The target is large ribosomal subunit protein uL22, from an unclassified Candidatus Omnitrophota bacterium.

Target sequence: MFSCAKGRYLRSSPYKIRKVIDLIRGERVDKALAVLEHTNRRAVYYIKKVLNSAVSNARQKEKEIKLEDLYISRIFATDGPRLKRYRARAMGRVAEILRRTTHLYVELERKG

Starting antibody Fv, with heavy chain (HC) and light chain (LC) each numbered sequentially: VH: QVQLVQSGGGLVKPGGSLRLSCAASGFTFKYHSMSWIRQAPGKGLEWVSDINVDGSEKEYADFVKGRLTISRDNVKNSMYLHMNSLRVEDTAVYYCARLSYRSSVWGQGTLVTVSA VL: EIVMTQSPGTLSLSPGETATLSCRASQMVDEYQVAWYQQRRGQAPRLLIYGASKRATDTPDRFRGSGSGTDFILTISRLEPEDFAVYYCQYSQPFSMTFGQGTKLEIK

Predicted starting complex, target first:
Amino acid sequence: MFSCAKGRYLRSSPYKIRKVIDLIRGERVDKALAVLEHTNRRAVYYIKKVLNSAVSNARQKEKEIKLEDLYISRIFATDGPRLKRYRARAMGRVAEILRRTTHLYVELERKG
Amino acid sequence: QVQLVQSGGGLVKPGGSLRLSCAASGFTFKYHSMSWIRQAPGKGLEWVSDINVDGSEKEYADFVKGRLTISRDNVKNSMYLHMNSLRVEDTAVYYCARLSYRSSVWGQGTLVTVSA
Amino acid sequence: EIVMTQSPGTLSLSPGETATLSCRASQMVDEYQVAWYQQRRGQAPRLLIYGASKRATDTPDRFRGSGSGTDFILTISRLEPEDFAVYYCQYSQPFSMTFGQGTKLEIK
């Protein structure tokens, strides 16, 4: 591992996150970002944030790292806590709805 | 050529100490996390310890916690395992390794024998 | 703690046959962090398969990895004399790794 990053309490379900990270697992970071740019899913926003955080952490160790010299060696999602939401129902009642959240981990290796 | 060359090891009595060394060449050592893996005679592979690229994070298997210390010197391109309070069950061949996602590089192994 | 359990312990076959080696995780694991290593007698291990199914550099195509969830398989077709060795599955986590106990593939 050269660098890593975590994203906690991401407001997308683990299922939706996993569907997208499967497209980029093991890829060079430059290629992964290109794939994400052309992926029309809300989960992309959260995945790009965490991936860019891992790149920023790598650049704290080596300032001029090129994206093609980094690749995703580990990426996975775990279940976060479910968030309570309330929706209006008939007759002035509300329903409690649980929204899933996700913790995302990204690990990068450096070429060389 | 990419290479890990090990030194140290030998015979010690229970309670004794040793330092194992692992010298890297042919790659940029400071880019890579490093591992120690051991193998008792006639037995399987067992993970011992990991160290990250700058030595700021170190991980140990539960069975060696508090007795073994991993370290690295990125100027000398070397990794070390300092072993204290050795027990008979620590008798094994100790490998240093670079275990990347798609590749592995292994040293030749160093025998540590702990017997009365 | 995740345990990787291999079976069989020993497999006796002849050159030209097909070997099937099993590795079971104690719980669901990320298949992309499952690897297979070969260790010939008197040598250090070497990586054969990473990501459950991808061949490492210089791994012959007769080596095939498969599986997901808790069950992983290494298949070695058309066994060569140099394939008679010990095989380890391995699972990697961010802060640890675990090897299976090994399967010895020996010549009948």

Every structure and outcome here is a computed prediction, and nothing has been measured.

## Round 1: HC L99 and Y101

Q: In CDR-H3, HC L99 grazes target E109, while HC Y101 rests on target S73 and hydrogen-bonds to E109 through its backbone. What happens with HC L99→S and HC Y101→F together?

A: The pair ranks lower than the starting design, which remains the baseline. HC F101 keeps the old contacts and adds packing on target G26 and E109, and HC S100 gains a hydrogen bond to E109. However, LC Q33 loses its bond to the target S73 backbone. That loss may matter, but the two swaps cannot be judged separately.

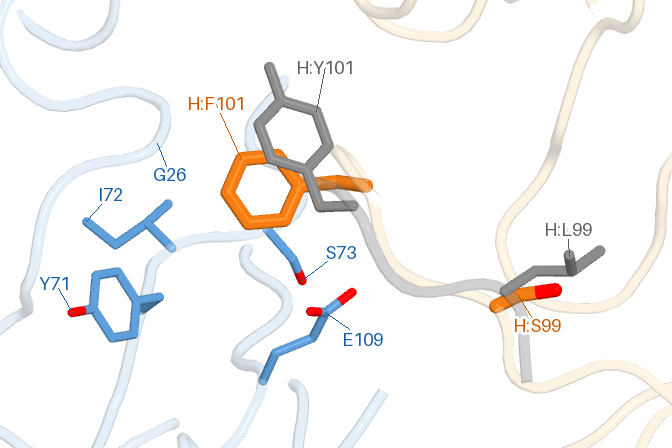
HC L99→S and Y101→F near target S73 and E109, with old side chains gray, new ones orange and target residues blue. Each close-up shows one of several predicted models, with close polar atoms joined by dashes; some don't hold up in repeat predictions, and the text doesn't count them.

## Round 2: HC S100

Q: HC S100 only brushes target E109. How does HC S100→P fare?

A: It ranks lower. Proline still brushes E109, but LC Q33 and Q93 lose hydrogen bonds to target S73 and R74. Its constrained backbone may reshape CDR-H3 and disturb the neighboring light chain.

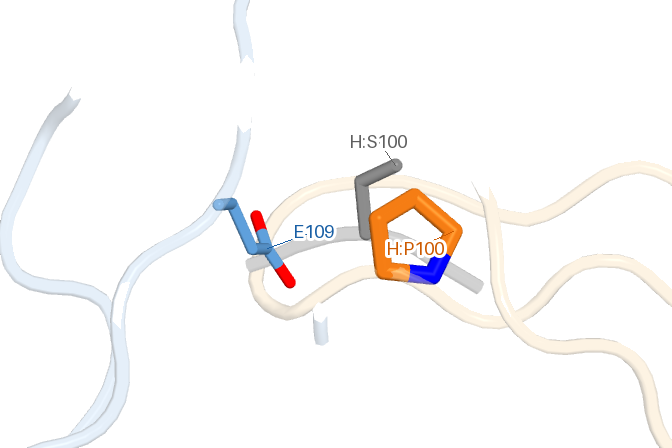
HC S100→P beside target E109.

## Round 3: HC V53 and LC P94

Q: HC V53, in CDR-H2, sits against target F2 and K61. LC P94, in CDR-L3, lies on target R74 and Y105. What follows from HC V53→P with LC P94→D?

A: The design ranks far lower, and the model cannot place it reliably. Either swap could be responsible, since both alter a packing contact and the flexibility of a loop.

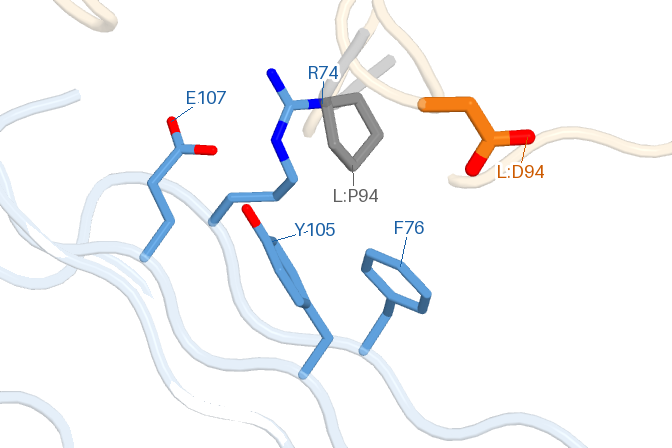
LC P94→D laid onto the earlier pose, near target R74, F76, Y105 and E107.

## Round 4: HC Y31

Q: HC Y31, in CDR-H1, packs against target E62, R110 and G112 and hydrogen-bonds to R110. What does HC Y31→E do?

A: It ranks far lower, with no dependable binding arrangement. Glutamate could in principle pair with target R110, but it probably cannot replace the ring's broad surface, and target E62 may repel it.

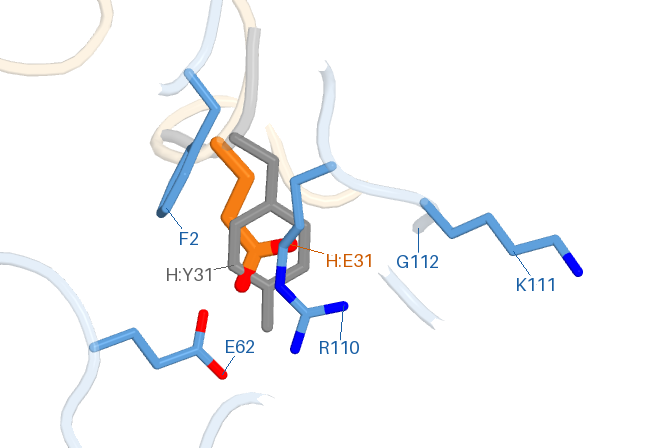
HC Y31→E laid onto the earlier pose, near target E62, R110 and G112.

## Round 5: HC R102

Q: HC R102, in CDR-H3, makes only glancing contact with target Y71. Where does HC R102→F land?

A: It ranks higher, and HC F102 joins the baseline. The new ring packs against Y71 on a target strand. A flat, nonpolar side chain likely suits that aromatic surface better than a flexible, charged one.

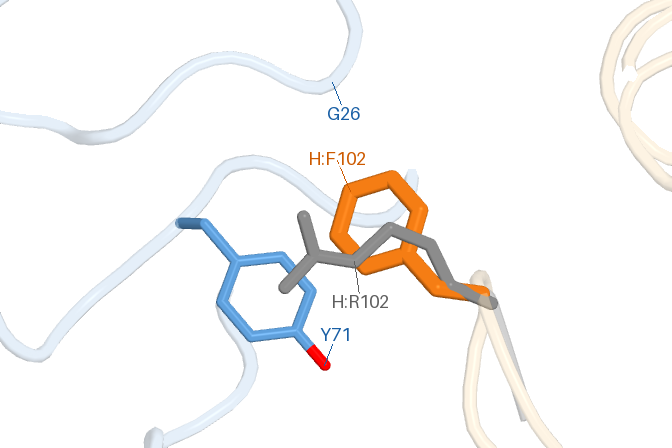
HC R102→F near target G26 and Y71.

## Round 6: HC V53

Q: HC V53 touches both the ring of target F2 and the helix residue K61. What comes of HC V53→D alone?

A: The variant ranks far lower, and its position on the target is uncertain. Despite the nearby lysine, this spot seems to favor nonpolar packing. A carboxylate pressed against F2 would give up water with little in return.

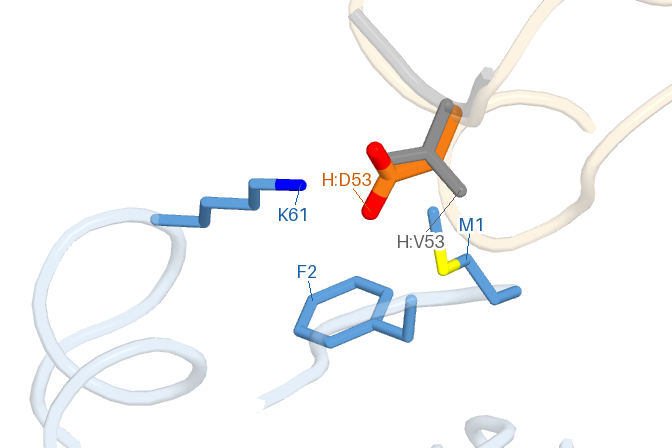
HC V53→D laid onto the earlier pose, near target M1, F2 and K61.

## Round 7: LC P94

Q: LC P94 nestles against target R74 and Y105. How does the design respond to LC P94→Y?

A: It ranks far lower, yielding no trustworthy complex. Tyrosine may be too bulky here, or CDR-L3 may depend on proline for its shape. The second explanation could also apply to the aspartate in round 3.

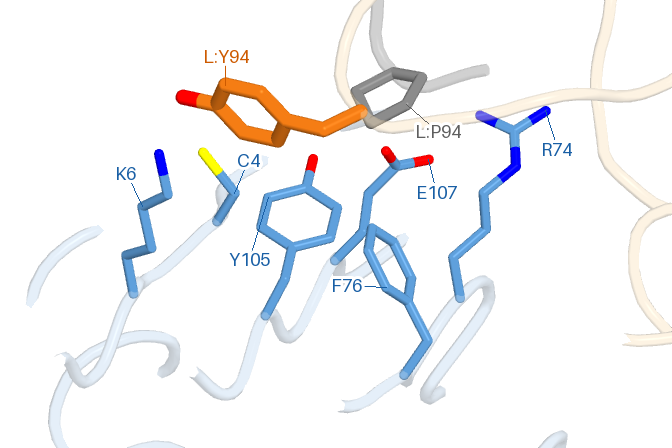
LC P94→Y near target K6, R74, F76 and Y105.

## Round 8: LC Y32

Q: LC Y32, in CDR-L1, leans on R25 in a target loop. What is the effect of LC Y32→E?

A: The swap ranks far lower, and the model settles on no convincing pose. An aromatic face against arginine may be worth more than an opposite charge, especially with acidic target D22 nearby.

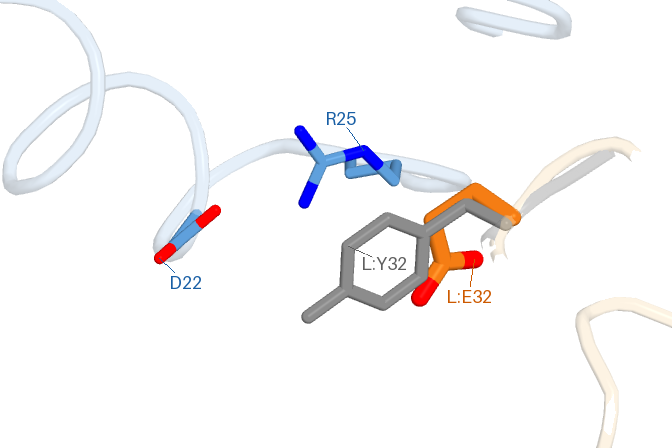
LC Y32→E laid onto the earlier pose, near target D22 and R25.

## Round 9: LC S92 and F95

Q: In CDR-L3, LC S92 hydrogen-bonds to target R74 through both backbone and side chain, while LC F95 has no lasting target contact. What about LC S92→R with LC F95→M?

A: Together they rank higher, and both enter the baseline. LC R92 keeps the backbone bond and forms a salt bridge with target E109, although its charge sits close to that of R74. LC M95 makes no consistent contact, and LC P94 slips off target Y105. The salt bridge is a plausible source of the gain, but neither swap is tested alone.

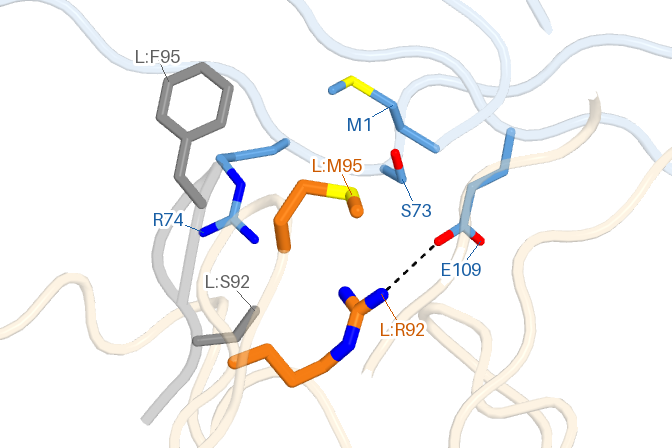
LC S92→R and F95→M near target M1, S73, R74 and E109.

## Round 10: HC K30 and LC Y32

Q: HC K30, in CDR-H1, skims target F2 and E62, and LC Y32 rests on target R25. How do HC K30→R and LC Y32→D perform?

A: This combination ranks lower. HC R30 forms a salt bridge with target E62, LC D32 packs and pairs with R25, and HC Y101 reaches target G26. These contacts do not explain the drop. Losing the tyrosine ring may be the cost, though the arginine could also contribute.

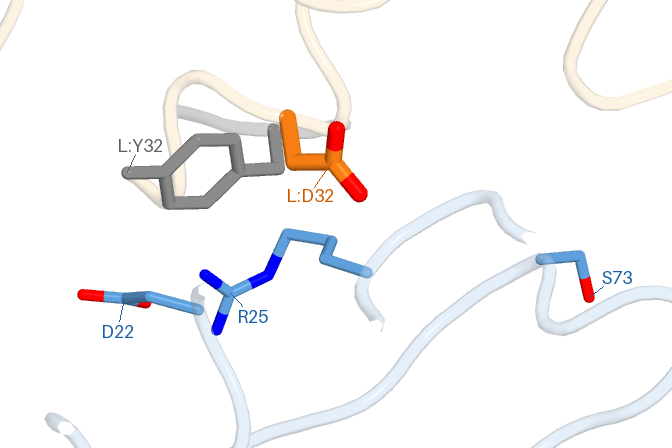
LC Y32→D near target D22, R25 and S73.

## Round 11: LC Y32

Q: The baseline still has LC Y32 against target R25. What happens with LC Y32→G?

A: Glycine ranks lower. It hardly reaches R25, which now forms a salt bridge with LC D30, while HC Y101 and LC P94 pick up target G26 and Y105. Every replacement tried at LC 32 removes the ring and fares worse, suggesting that aromatic packing matters here.

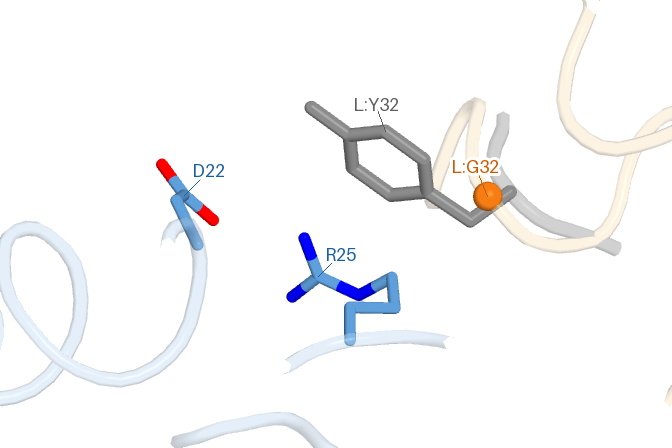
LC Y32→G near target D22 and R25.

## Round 12: HC S100

Q: HC S100 now lightly touches target Y71 and E109. Where does HC S100→G leave the design?

A: Lower in the ranking. Glycine grazes only E109, and LC R92 loses its salt bridge to that residue. Since proline and glycine both disrupt light-chain contacts, serine may help maintain a loop shape that supports its neighbors.

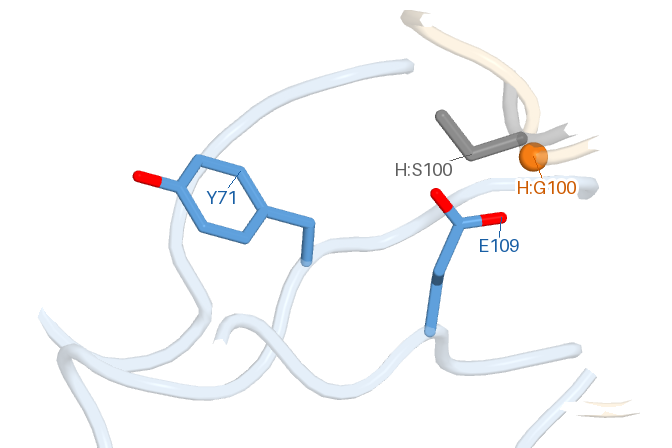
HC S100→G near target Y71 and E109.

## Round 13: HC Y101 and F102

Q: HC Y101 packs on target S73 with a backbone bond to E109, and HC F102 lies against target Y71. What results from HC Y101→F plus HC F102→L?

A: The pair ranks lower. All those contacts survive, and HC F101 also reaches Y71, so the cause is unclear. Leucine may cover Y71 less well, or the missing hydroxyl may matter. HC Y101→F appears in round 1 too, but never by itself.

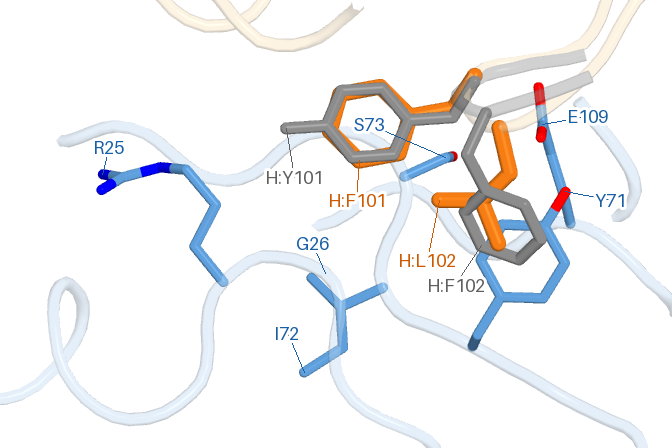
HC Y101→F and F102→L near target Y71, S73 and E109.

## Round 14: LC R92

Q: LC R92 pairs with target E109 and makes a backbone bond to target R74, whose positive charge lies near its own. What does LC R92→Y bring?

A: It ranks higher and becomes the baseline. Tyrosine packs against target R74, F76 and Y105 and hydrogen-bonds to Y105 and E107. Its ring and hydroxyl appear well matched to this mixed aromatic and charged sheet, and the like-charge pairing is gone.

The pose also shifts. HC D54 gains packing and a salt bridge with target K61, and HC S33 adds a backbone bond to target M1. Meanwhile, HC H32, HC Y101 and LC Q33 lose hydrogen bonds to target G112, E109 and S73, respectively. The gain may therefore reflect the whole rearrangement.

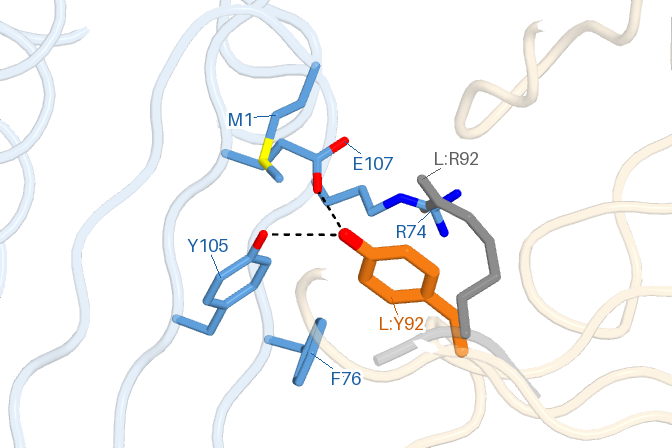
LC R92→Y, with the old binder laid onto the new pose, near target R74, F76, Y105 and E107.

## Round 15: LC D30

Q: LC D30, in CDR-L1, forms a salt bridge with R18 on a target helix and touches target F76. How does LC D30→N compare?

A: It ranks far lower, without a reliable placement. Asparagine is about the same size but neutral, which suggests that the charge pairing with R18 is important.

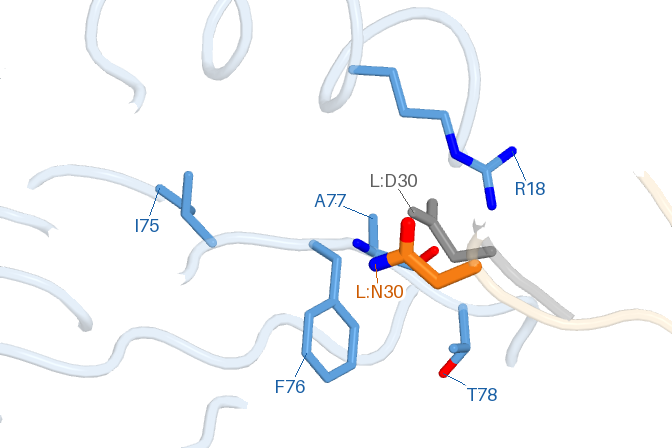
LC D30→N laid onto the earlier pose, near target R18 and F76.

## What the predictions favor

The best design comes from round 14 and carries HC R102→F, LC S92→Y (by way of arginine) and LC F95→M. It ranks far higher than the start, with a confidently modelled interface.

Final sequences: VH: QVQLVQSGGGLVKPGGSLRLSCAASGFTFKYHSMSWIRQAPGKGLEWVSDINVDGSEKEYADFVKGRLTISRDNVKNSMYLHMNSLRVEDTAVYYCARLSYFSSVWGQGTLVTVSA VL: EIVMTQSPGTLSLSPGETATLSCRASQMVDEYQVAWYQQRRGQAPRLLIYGASKRATDTPDRFRGSGSGTDFILTISRLEPEDFAVYYCQYYQPMSMTFGQGTKLEIK

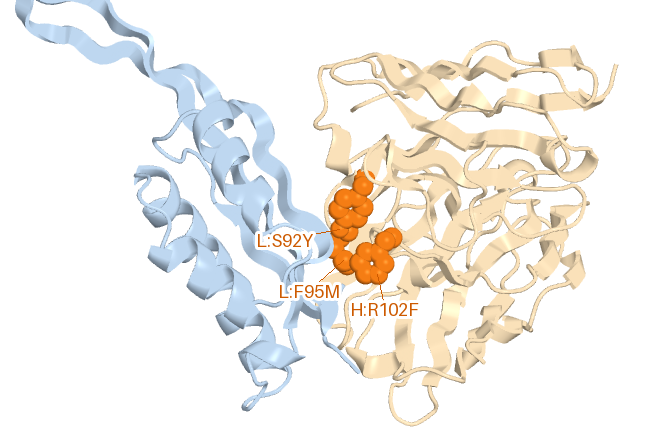
The final complex, with the target pale blue, the binder pale orange and side chains that differ from the start as orange spheres.

The predictions favor aromatic side chains at several points: LC Y92 on target R74, F76 and Y105, HC F102 on target Y71, LC Y32 on target R25, and HC Y31 on target F2, R110 and G112. HC Y101, on target S73 and R74, also seems worth keeping, though the evidence comes only from paired swaps.

Compact residues are favored at HC V53, against target F2 and K61, and at LC P94, against target K6 and Y105. HC S100 appears to support the loop. LC M95 ends up touching target M1, but its own contribution is unknown.

Negative charge is favored at LC D30, facing target R18, and HC D54 makes a similar, untested pairing with target K61. A nearby basic residue is not reason enough to add an acid, however. The predictions argue against acids at HC 31, HC 53 and LC 32, a bulky ring at LC 94, proline or glycine at HC 100, and neutralizing LC D30.